Interviewer: How does a small helical binder grip a surface where greasy side chains lie among charged and polar ones? That is the problem at this site on CtsR, a transcriptional regulator from Bacillota.

The target sequence is MAKLSNSIEEFINTLLEDGDGTLEIQRALIADRFNCAPSQINYVLTTRFTPYKGYYVESRRGGGGYIRIVRVQVENEKSTLQIFIDEIGNSITKDKADQLIDELLKREYINRREYEIIKVSISDRSLGMSGDFKNEVRASILKNIILVVFS

The starting binder is MTKAERDRAELLRLIEELEADPEPSDAEMVSYSSQMTTIALKFLRNGGDLETAYEIISAFSSVMARKAAERSQ

Modelled complex:
Amino acid sequence: MAKLSNSIEEFINTLLEDGDGTLEIQRALIADRFNCAPSQINYVLTTRFTPYKGYYVESRRGGGGYIRIVRVQVENEKSTLQIFIDEIGNSITKDKADQLIDELLKREYINRREYEIIKVSISDRSLGMSGDFKNEVRASILKNIILVVFS
Amino acid sequence: MTKAERDRAELLRLIEELEADPEPSDAEMVSYSSQMTTIALKFLRNGGDLETAYEIISAFSSVMARKAAERSQ
Repeated sequence: MAKLSNSIEEFINTLLEDGDGTLEIQRALIADRFNCAPSQINYVLTTRFTPYKGYYVESRRGGGGYIRIVRVQVENEKSTLQIFIDEIGNSITKDKADQLIDELLKREYINRREYEIIKVSISDRSLGMSGDFKNEVRASILKNIILVVFS
Repeated sequence: MTKAERDRAELLRLIEELEADPEPSDAEMVSYSSQMTTIALKFLRNGGDLETAYEIISAFSSVMARKAAERSQ
């Protein structure tokens, strides 16, 4: 699963580089190349080509048609702050929050010390509550963290 | 007073406020957690040390866990 997803991601990135940051391709062509279901392509798009990683993805002809991917400079569309805020939303799971925090570190928006404090602060242990409300609390905290990071 | 010293004092004040709150609501628990994390990050950016930040976050988490347990029985 991860091995196939990595291969699909790498292929899409290669096509994006050849197309000067833009790719329009039928979902079926990618699925045929990797002999996989179109749902696997959708999974890769929603998990690997997200706005906070610098990508804009749209479908031009619904679920069975082709996709358009644009690699954007964050300064060219929305502020980096707004992109992260939109991705967090009103509720975020631990796994998605961890991915976002890892990205902040990778892009050097936070340093290692800040990374450690943020990770501890949003851990299940630190939140001290259970159920769906925990994901709403995590989202609220993380959005306020983003405000400090980009201030 | 330096900025880090003000941040540290604010962090300790938040712990005292949470401790003094006999039955914090869900919204208040979110607010306490958000403020604590935000100020801890500012503390580090203003030159505060990681060990102090970690100790304060750990103390806060202990109080949060106690308050949460009291609400659940």

Designer: It lays its second and third helices against a mostly helical patch, with nonpolar target residues such as Ile117, Phe133, Ile141 and Val148 near the charged Arg113 and Glu114. Every structure and every effect on binding here is computed, not measured.

Interviewer: Does changing the binder's Asp26 to Glu undermine what the starting design does well?

Designer: No, it keeps pace in the prediction. Asp26, in helix 2, rests against the target's Phe133. Glu keeps the charge and adds a carbon, but trades that contact for a faint touch on the target's Met129 and Ser130. The starting design remains the current lead.

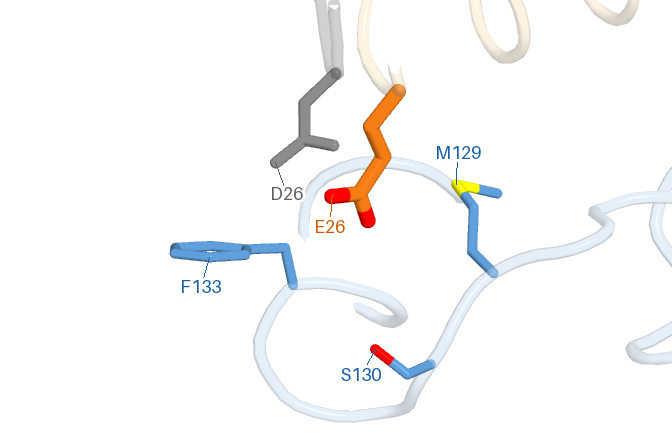
Binder Asp26 to Glu near the target's Met129, Ser130 and Phe133, with the old side chain gray, the new one orange and target residues blue. These views use one predicted model apiece and draw its polar contacts as dashes; the text follows the consensus of the predictions, so the two can differ.

Interviewer: Does Ile57 to Thr, in binder helix 3, reduce binding?

Designer: Yes, it reduces predicted binding. Ile57 only grazes the target's Val120 and Ser121, yet with Thr there is no reliable bound arrangement. Thr is smaller and carries a hydroxyl, so I infer that nonpolar character matters here.

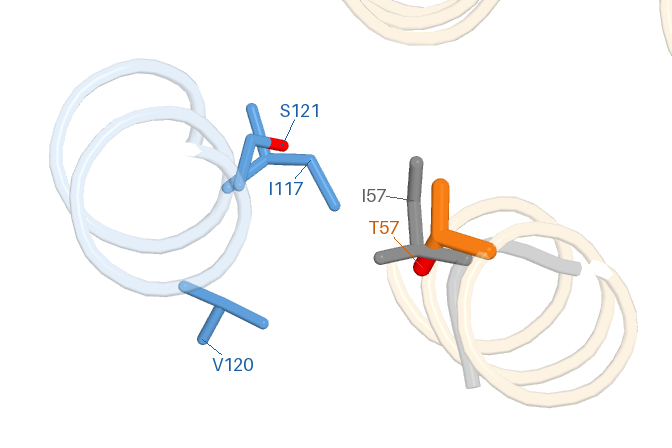
Binder Ile57 to Thr, with the target's Ile117, Val120 and Ser121.

Interviewer: Does the design with Ile57 to Met bind more tightly than the current lead?

Designer: No, predicted binding is weaker, and the placement is again uncertain. Met is nonpolar, but long, flexible and unbranched. Shape may matter too, though Ile's slight contacts don't settle it. Ile57 stays.

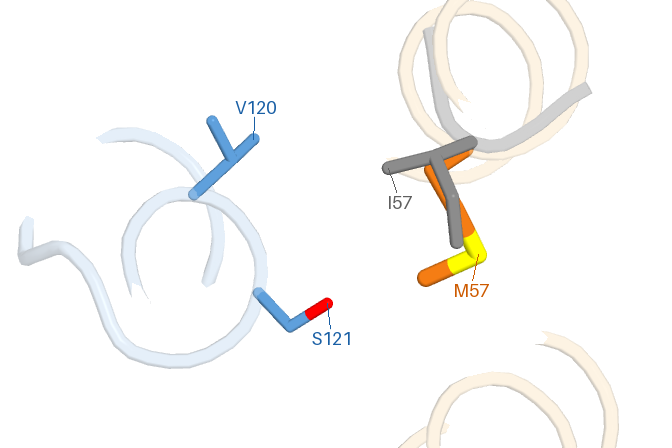
Binder Ile57 to Met, with the target's Val120 and Ser121.

Interviewer: Should I expect Arg45 to Glu, in binder helix 2, to boost binding?

Designer: No, expect a decline. Arg45 packs against the target's Glu114 and Val149, forms a salt bridge with Glu114, and hydrogen-bonds to the backbone of Tyr109, Val148 and Val149. The Glu design has no dependable pose, plausibly because it loses those hydrogen-bond donors and puts like charges together.

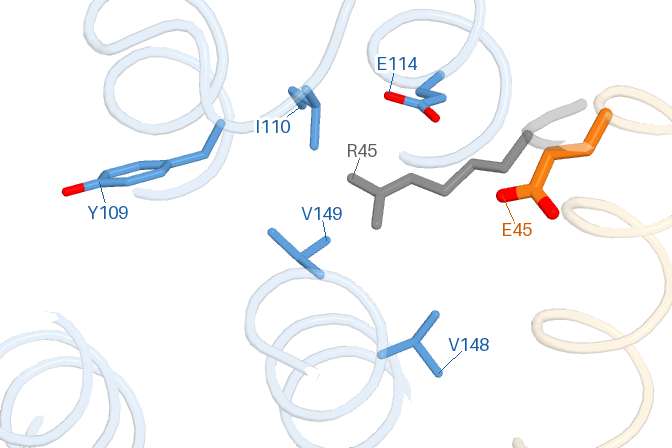
Binder Arg45 to Glu, with the target's Tyr109, Ile110, Glu114, Val148 and Val149.

Interviewer: Does Met64 to Leu, in binder helix 3, undermine the current lead's grip?

Designer: No, it is predicted to build on it. Met64 just brushes the target's Ser126 and Leu127, whereas Leu packs against Leu127 and Met129. Its compact, branched shape seems to suit that nonpolar pair. Elsewhere, binder Met29 gains contact with the target's Phe133, and binder Ser34 hydrogen-bonds to Ser140 and lies against Asn144. This becomes the current lead.

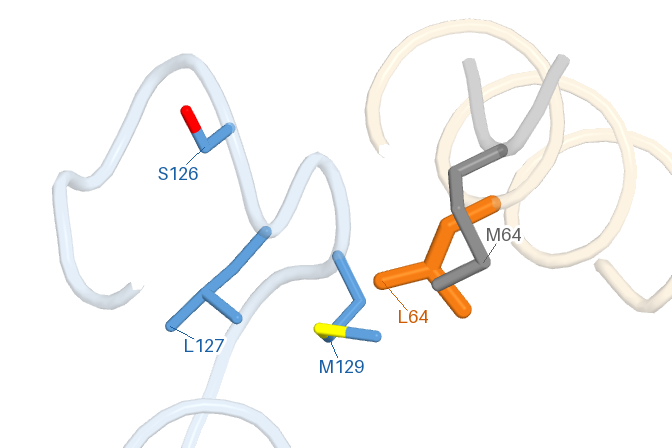
Binder Met64 to Leu, with the target's Ser126, Leu127 and Met129.

Interviewer: Does the binder's Asp26 to Arg reduce binding?

Designer: No, it increases computed binding. Arg keeps the contact with the target's Phe133 and adds a salt bridge to Glu136. A long, positive side chain can lie along an aromatic ring and still reach an acid, which may explain why it helps where Glu does not. Arg26 joins Leu64 in the current lead.

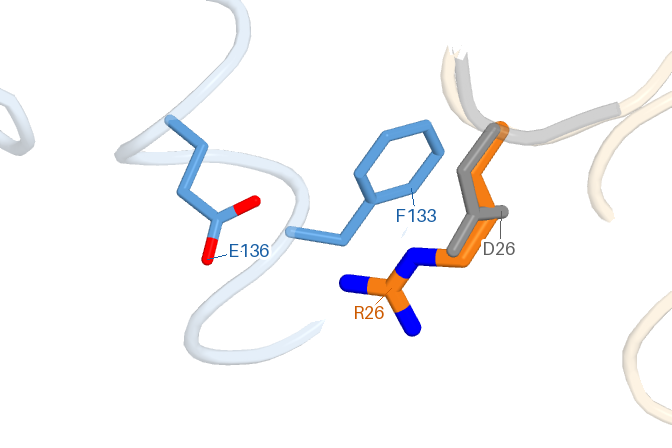
Binder Asp26 to Arg, with the target's Phe133 and Glu136 and the old binder laid onto the new pose.

Interviewer: Does Thr38 to Phe, in binder helix 2, give tighter binding?

Designer: No, predicted binding is much weaker. Thr38 sits against the target's Val148, and with Phe the complex has no trustworthy arrangement. I suspect there is no room for a ring between the helices.

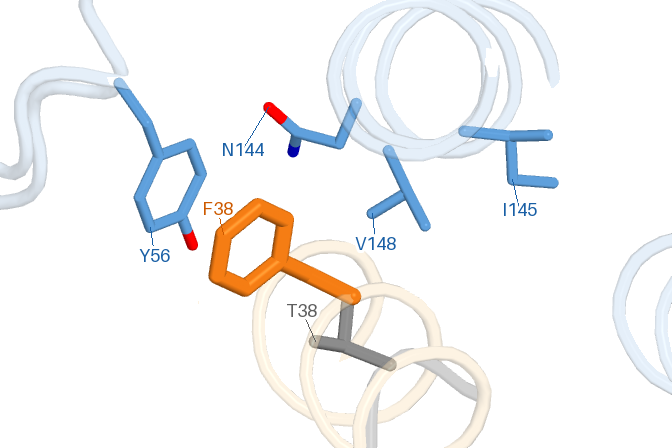
Binder Thr38 to Phe, with the target's Tyr56, Asn144, Ile145 and Val148.

Interviewer: Should I expect a boost from Leu44 to Val, in the same helix?

Designer: No, expect a steep decline. Leu44 lies against the target's Arg113, Glu114 and Ile117, and the shorter Val misses Glu114. Binder Ile57 picks up Ile117, but Thr38 loses the target's Val148 and Arg45 loses its hydrogen bond to the Tyr109 backbone. Leu's reach seems to help seat this end of the helix.

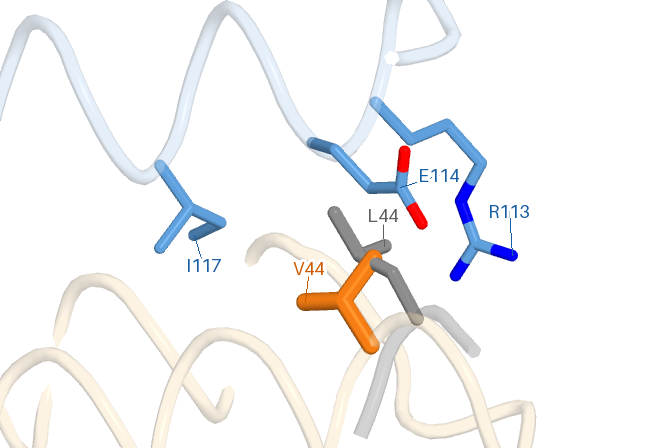
Binder Leu44 to Val, with the target's Arg113, Glu114 and Ile117.

Interviewer: Does Thr37 to Ile, also in helix 2, undermine what the current lead does well?

Designer: Yes, it undermines it severely in the prediction. Thr37 nestles among the target's Ser121, Ile141 and Ile145. Ile might look suited to such company, but it yields no convincing pose. The extra bulk may not fit, or the hydroxyl may matter in a way the contacts don't show.

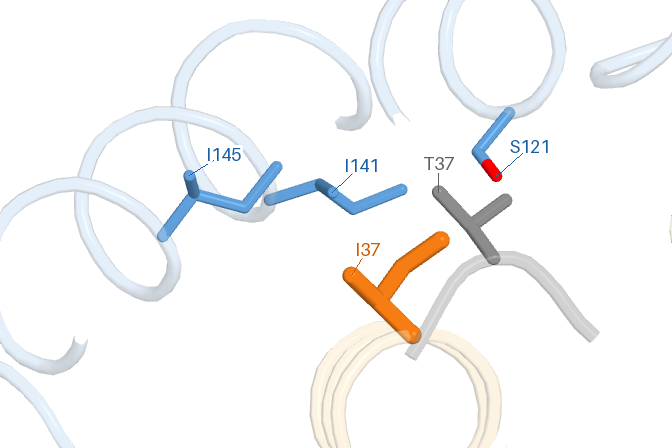
Binder Thr37 to Ile, with the target's Ser121, Ile141 and Ile145.

Interviewer: Does the binder's Arg45 to Ala reduce binding?

Designer: Yes, predicted binding falls sharply. In the current lead, Arg45 pairs with the target's Glu114 and hydrogen-bonds to the Tyr109 backbone. Ala can do neither, and the pose becomes uncertain. Since a neutral residue also fares poorly, I infer that Arg's own interactions count, beyond any repulsion Glu brings.

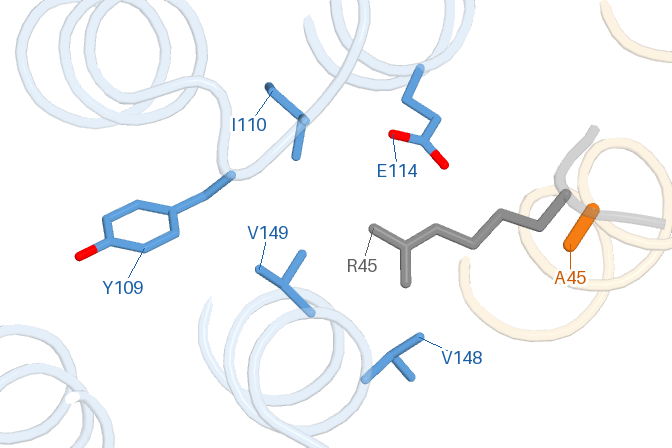
Binder Arg45 to Ala, with the target's Tyr109, Ile110, Glu114, Val148 and Val149.

Interviewer: Does the design with Leu64 to Glu bind more tightly?

Designer: No, computed binding is weaker. In the current lead, Leu64 packs against the target's Met129, while Glu only skims Ser126, Leu127 and Met129. Binder Ser34 and Thr38 gain contacts with the target's Asn144, but binder Met29 loses Phe133. A carboxylate probably suits this greasy spot poorly, so Leu stays.

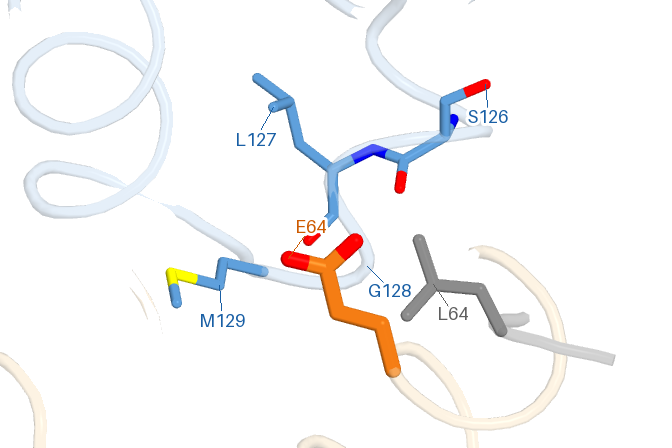
Binder Leu64 to Glu, with the target's Ser126, Leu127, Gly128 and Met129.

Interviewer: Should I expect Gly48 to Leu, in the loop between binder helices 2 and 3, to boost binding?

Designer: No, expect a large decline. Gly48 hydrogen-bonds through its backbone to the target's Arg113, and the Leu design has no secure placement. Glycine allows backbone angles that other residues find costly, so Leu may distort the turn.

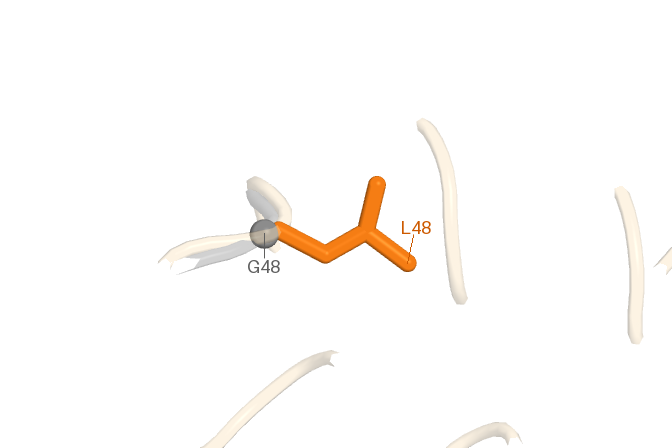
Binder Gly48 to Leu, with no target residue close enough to be drawn.

Interviewer: Does Ser72 to Glu, at the end of binder helix 3, undermine the current lead?

Designer: No, it builds on it in the prediction. Ser72 has no lasting contact with the target, while the longer Glu reaches Ser130 in a target loop and forms a hydrogen bond, perhaps tethering the helix end. Binder Arg26 loses its salt bridge to Glu136, so that pairing appears dispensable. Glu72 is carried into the current lead.

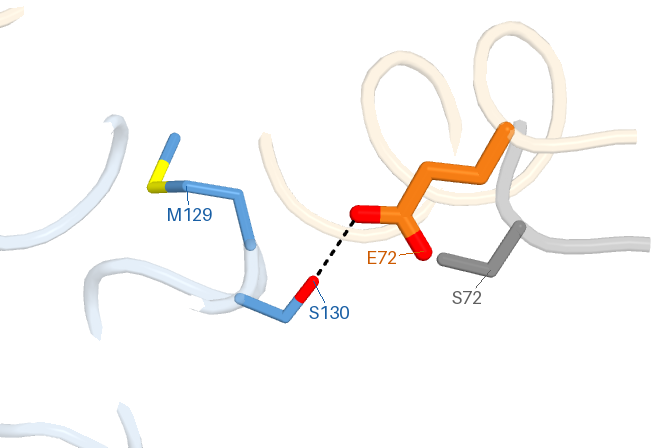
Binder Ser72 to Glu, with the target's Met129 and Ser130.

Interviewer: With Glu72 in place, does Leu44 to Val reduce binding?

Designer: Yes, it greatly reduces predicted binding. Val again keeps the target's Arg113 and Ile117 but loses Glu114. Binder Arg26 regains its bridge to Glu136, Arg45 hydrogen-bonds to the Val148 backbone, and Ile57 meets Ile117. These added contacts don't make up the difference.

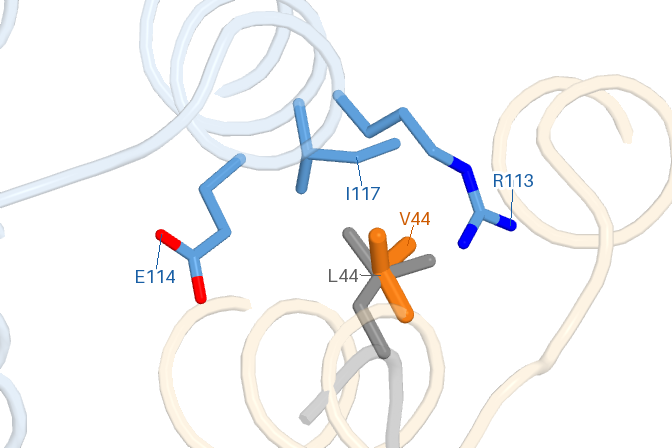
Binder Leu44 to Val, with the target's Arg113, Glu114 and Ile117.

Interviewer: Does Val30 to Thr, in binder helix 2, make for tighter binding?

Designer: Yes, it is predicted to bind more tightly. In the current lead Val30 touches the target's Phe133, while Thr rests against Val137 instead. Thr is similar in shape, with a hydroxyl replacing a methyl, but no new hydrogen bond appears, so the contacts don't really explain the gain. This design becomes the current lead.

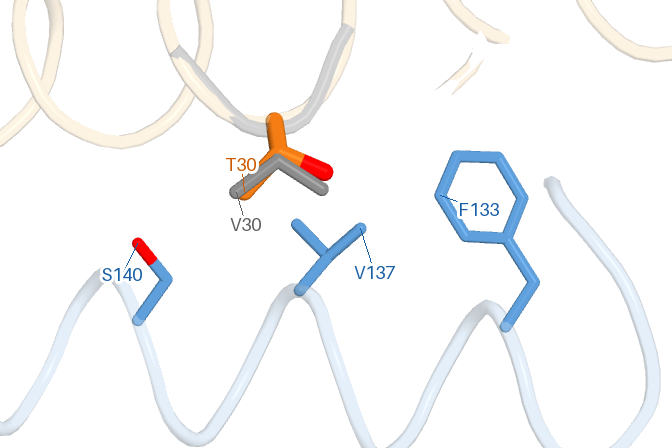
Binder Val30 to Thr, with the target's Phe133, Val137 and Ser140.

Interviewer: Now that Thr30 is present, should I expect Leu44 to Val to boost binding?

Designer: No, expect a decline, though a milder one than before. Val still falls short of the target's Glu114. Binder Leu41 gains Ile118, Arg45 gains the Val148 backbone and Ile57 gains Ile117, but Ser34 loses Asn144 and its hydrogen bond to the Ile141 backbone. The missing Glu114 contact recurs in every background, which suggests that length matters. Leu44 stays.

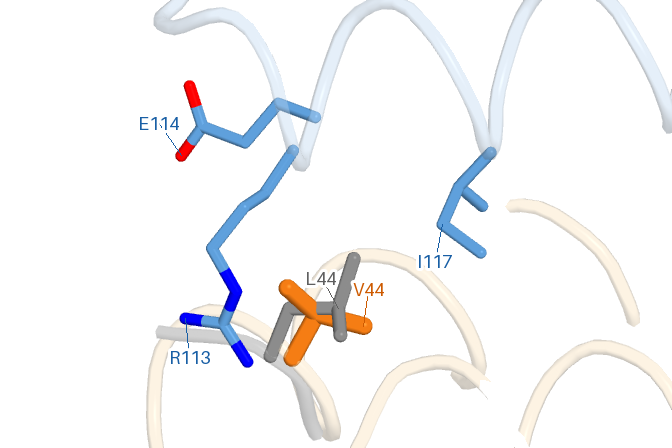
Binder Leu44 to Val, with the target's Arg113, Glu114 and Ile117.

Interviewer: Does the binder's Ile57 to Val undermine what the current lead does well?

Designer: No, predicted binding keeps pace. Val grazes the target's Val120 and Ser121 as Ile does, and Ile117 too. Binder Glu72 gains a hydrogen bond to the Ser130 backbone, while Ser61 loses one to the Ser126 backbone. Set beside Thr and Met, this suggests the position prefers a nonpolar side chain branched near the backbone. The current lead keeps Ile.

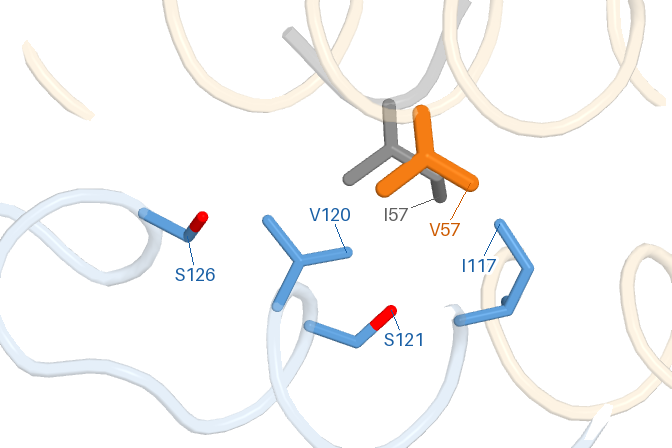
Binder Ile57 to Val, with the target's Ile117, Val120, Ser121 and Ser126.

Interviewer: Which design is best overall?

Designer: The one combining Asp26 to Arg, Val30 to Thr, Met64 to Leu and Ser72 to Glu. It is predicted to bind far better than the start, with a confidently modelled interface.

Its sequence is MTKAERDRAELLRLIEELEADPEPSRAEMTSYSSQMTTIALKFLRNGGDLETAYEIISAFSSVLARKAAEREQ

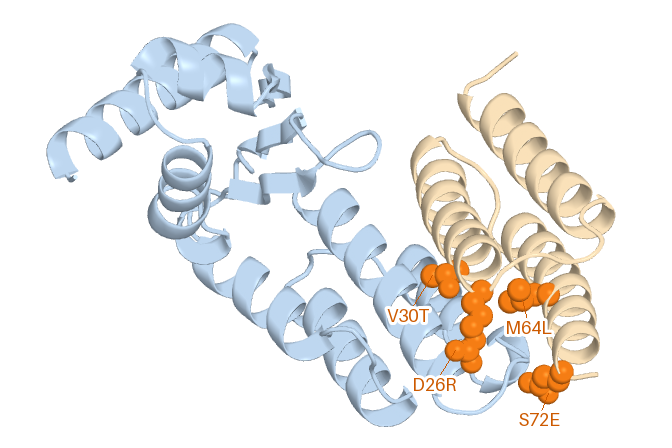
The whole final complex, with the target pale blue, the binder pale orange and the side chains that differ from the start as orange spheres.

Interviewer: So what does this target want from a binder?

Designer: The predictions favor a close-fitting helix 2, with small Thr37 against the target's Ile141 and Ile145, and Thr38 against Val148. They favor Leu44 spanning the target's Arg113, Glu114 and Ile117, positive Arg45 pairing with Glu114, and Gly48 in the turn by Arg113. Helix 3 does best with Ile or Val at 57 and nonpolar Leu64 against the target's Leu127 and Met129. The computed gains also come from binder Arg26 beside Phe133, Thr30 beside Val137 and Glu72 reaching Ser130.

They disfavor extra bulk at binder positions 37, 38 and 48, shortening Leu44, removing or reversing the charge at 45, Thr or Met at 57, and an acid at 64.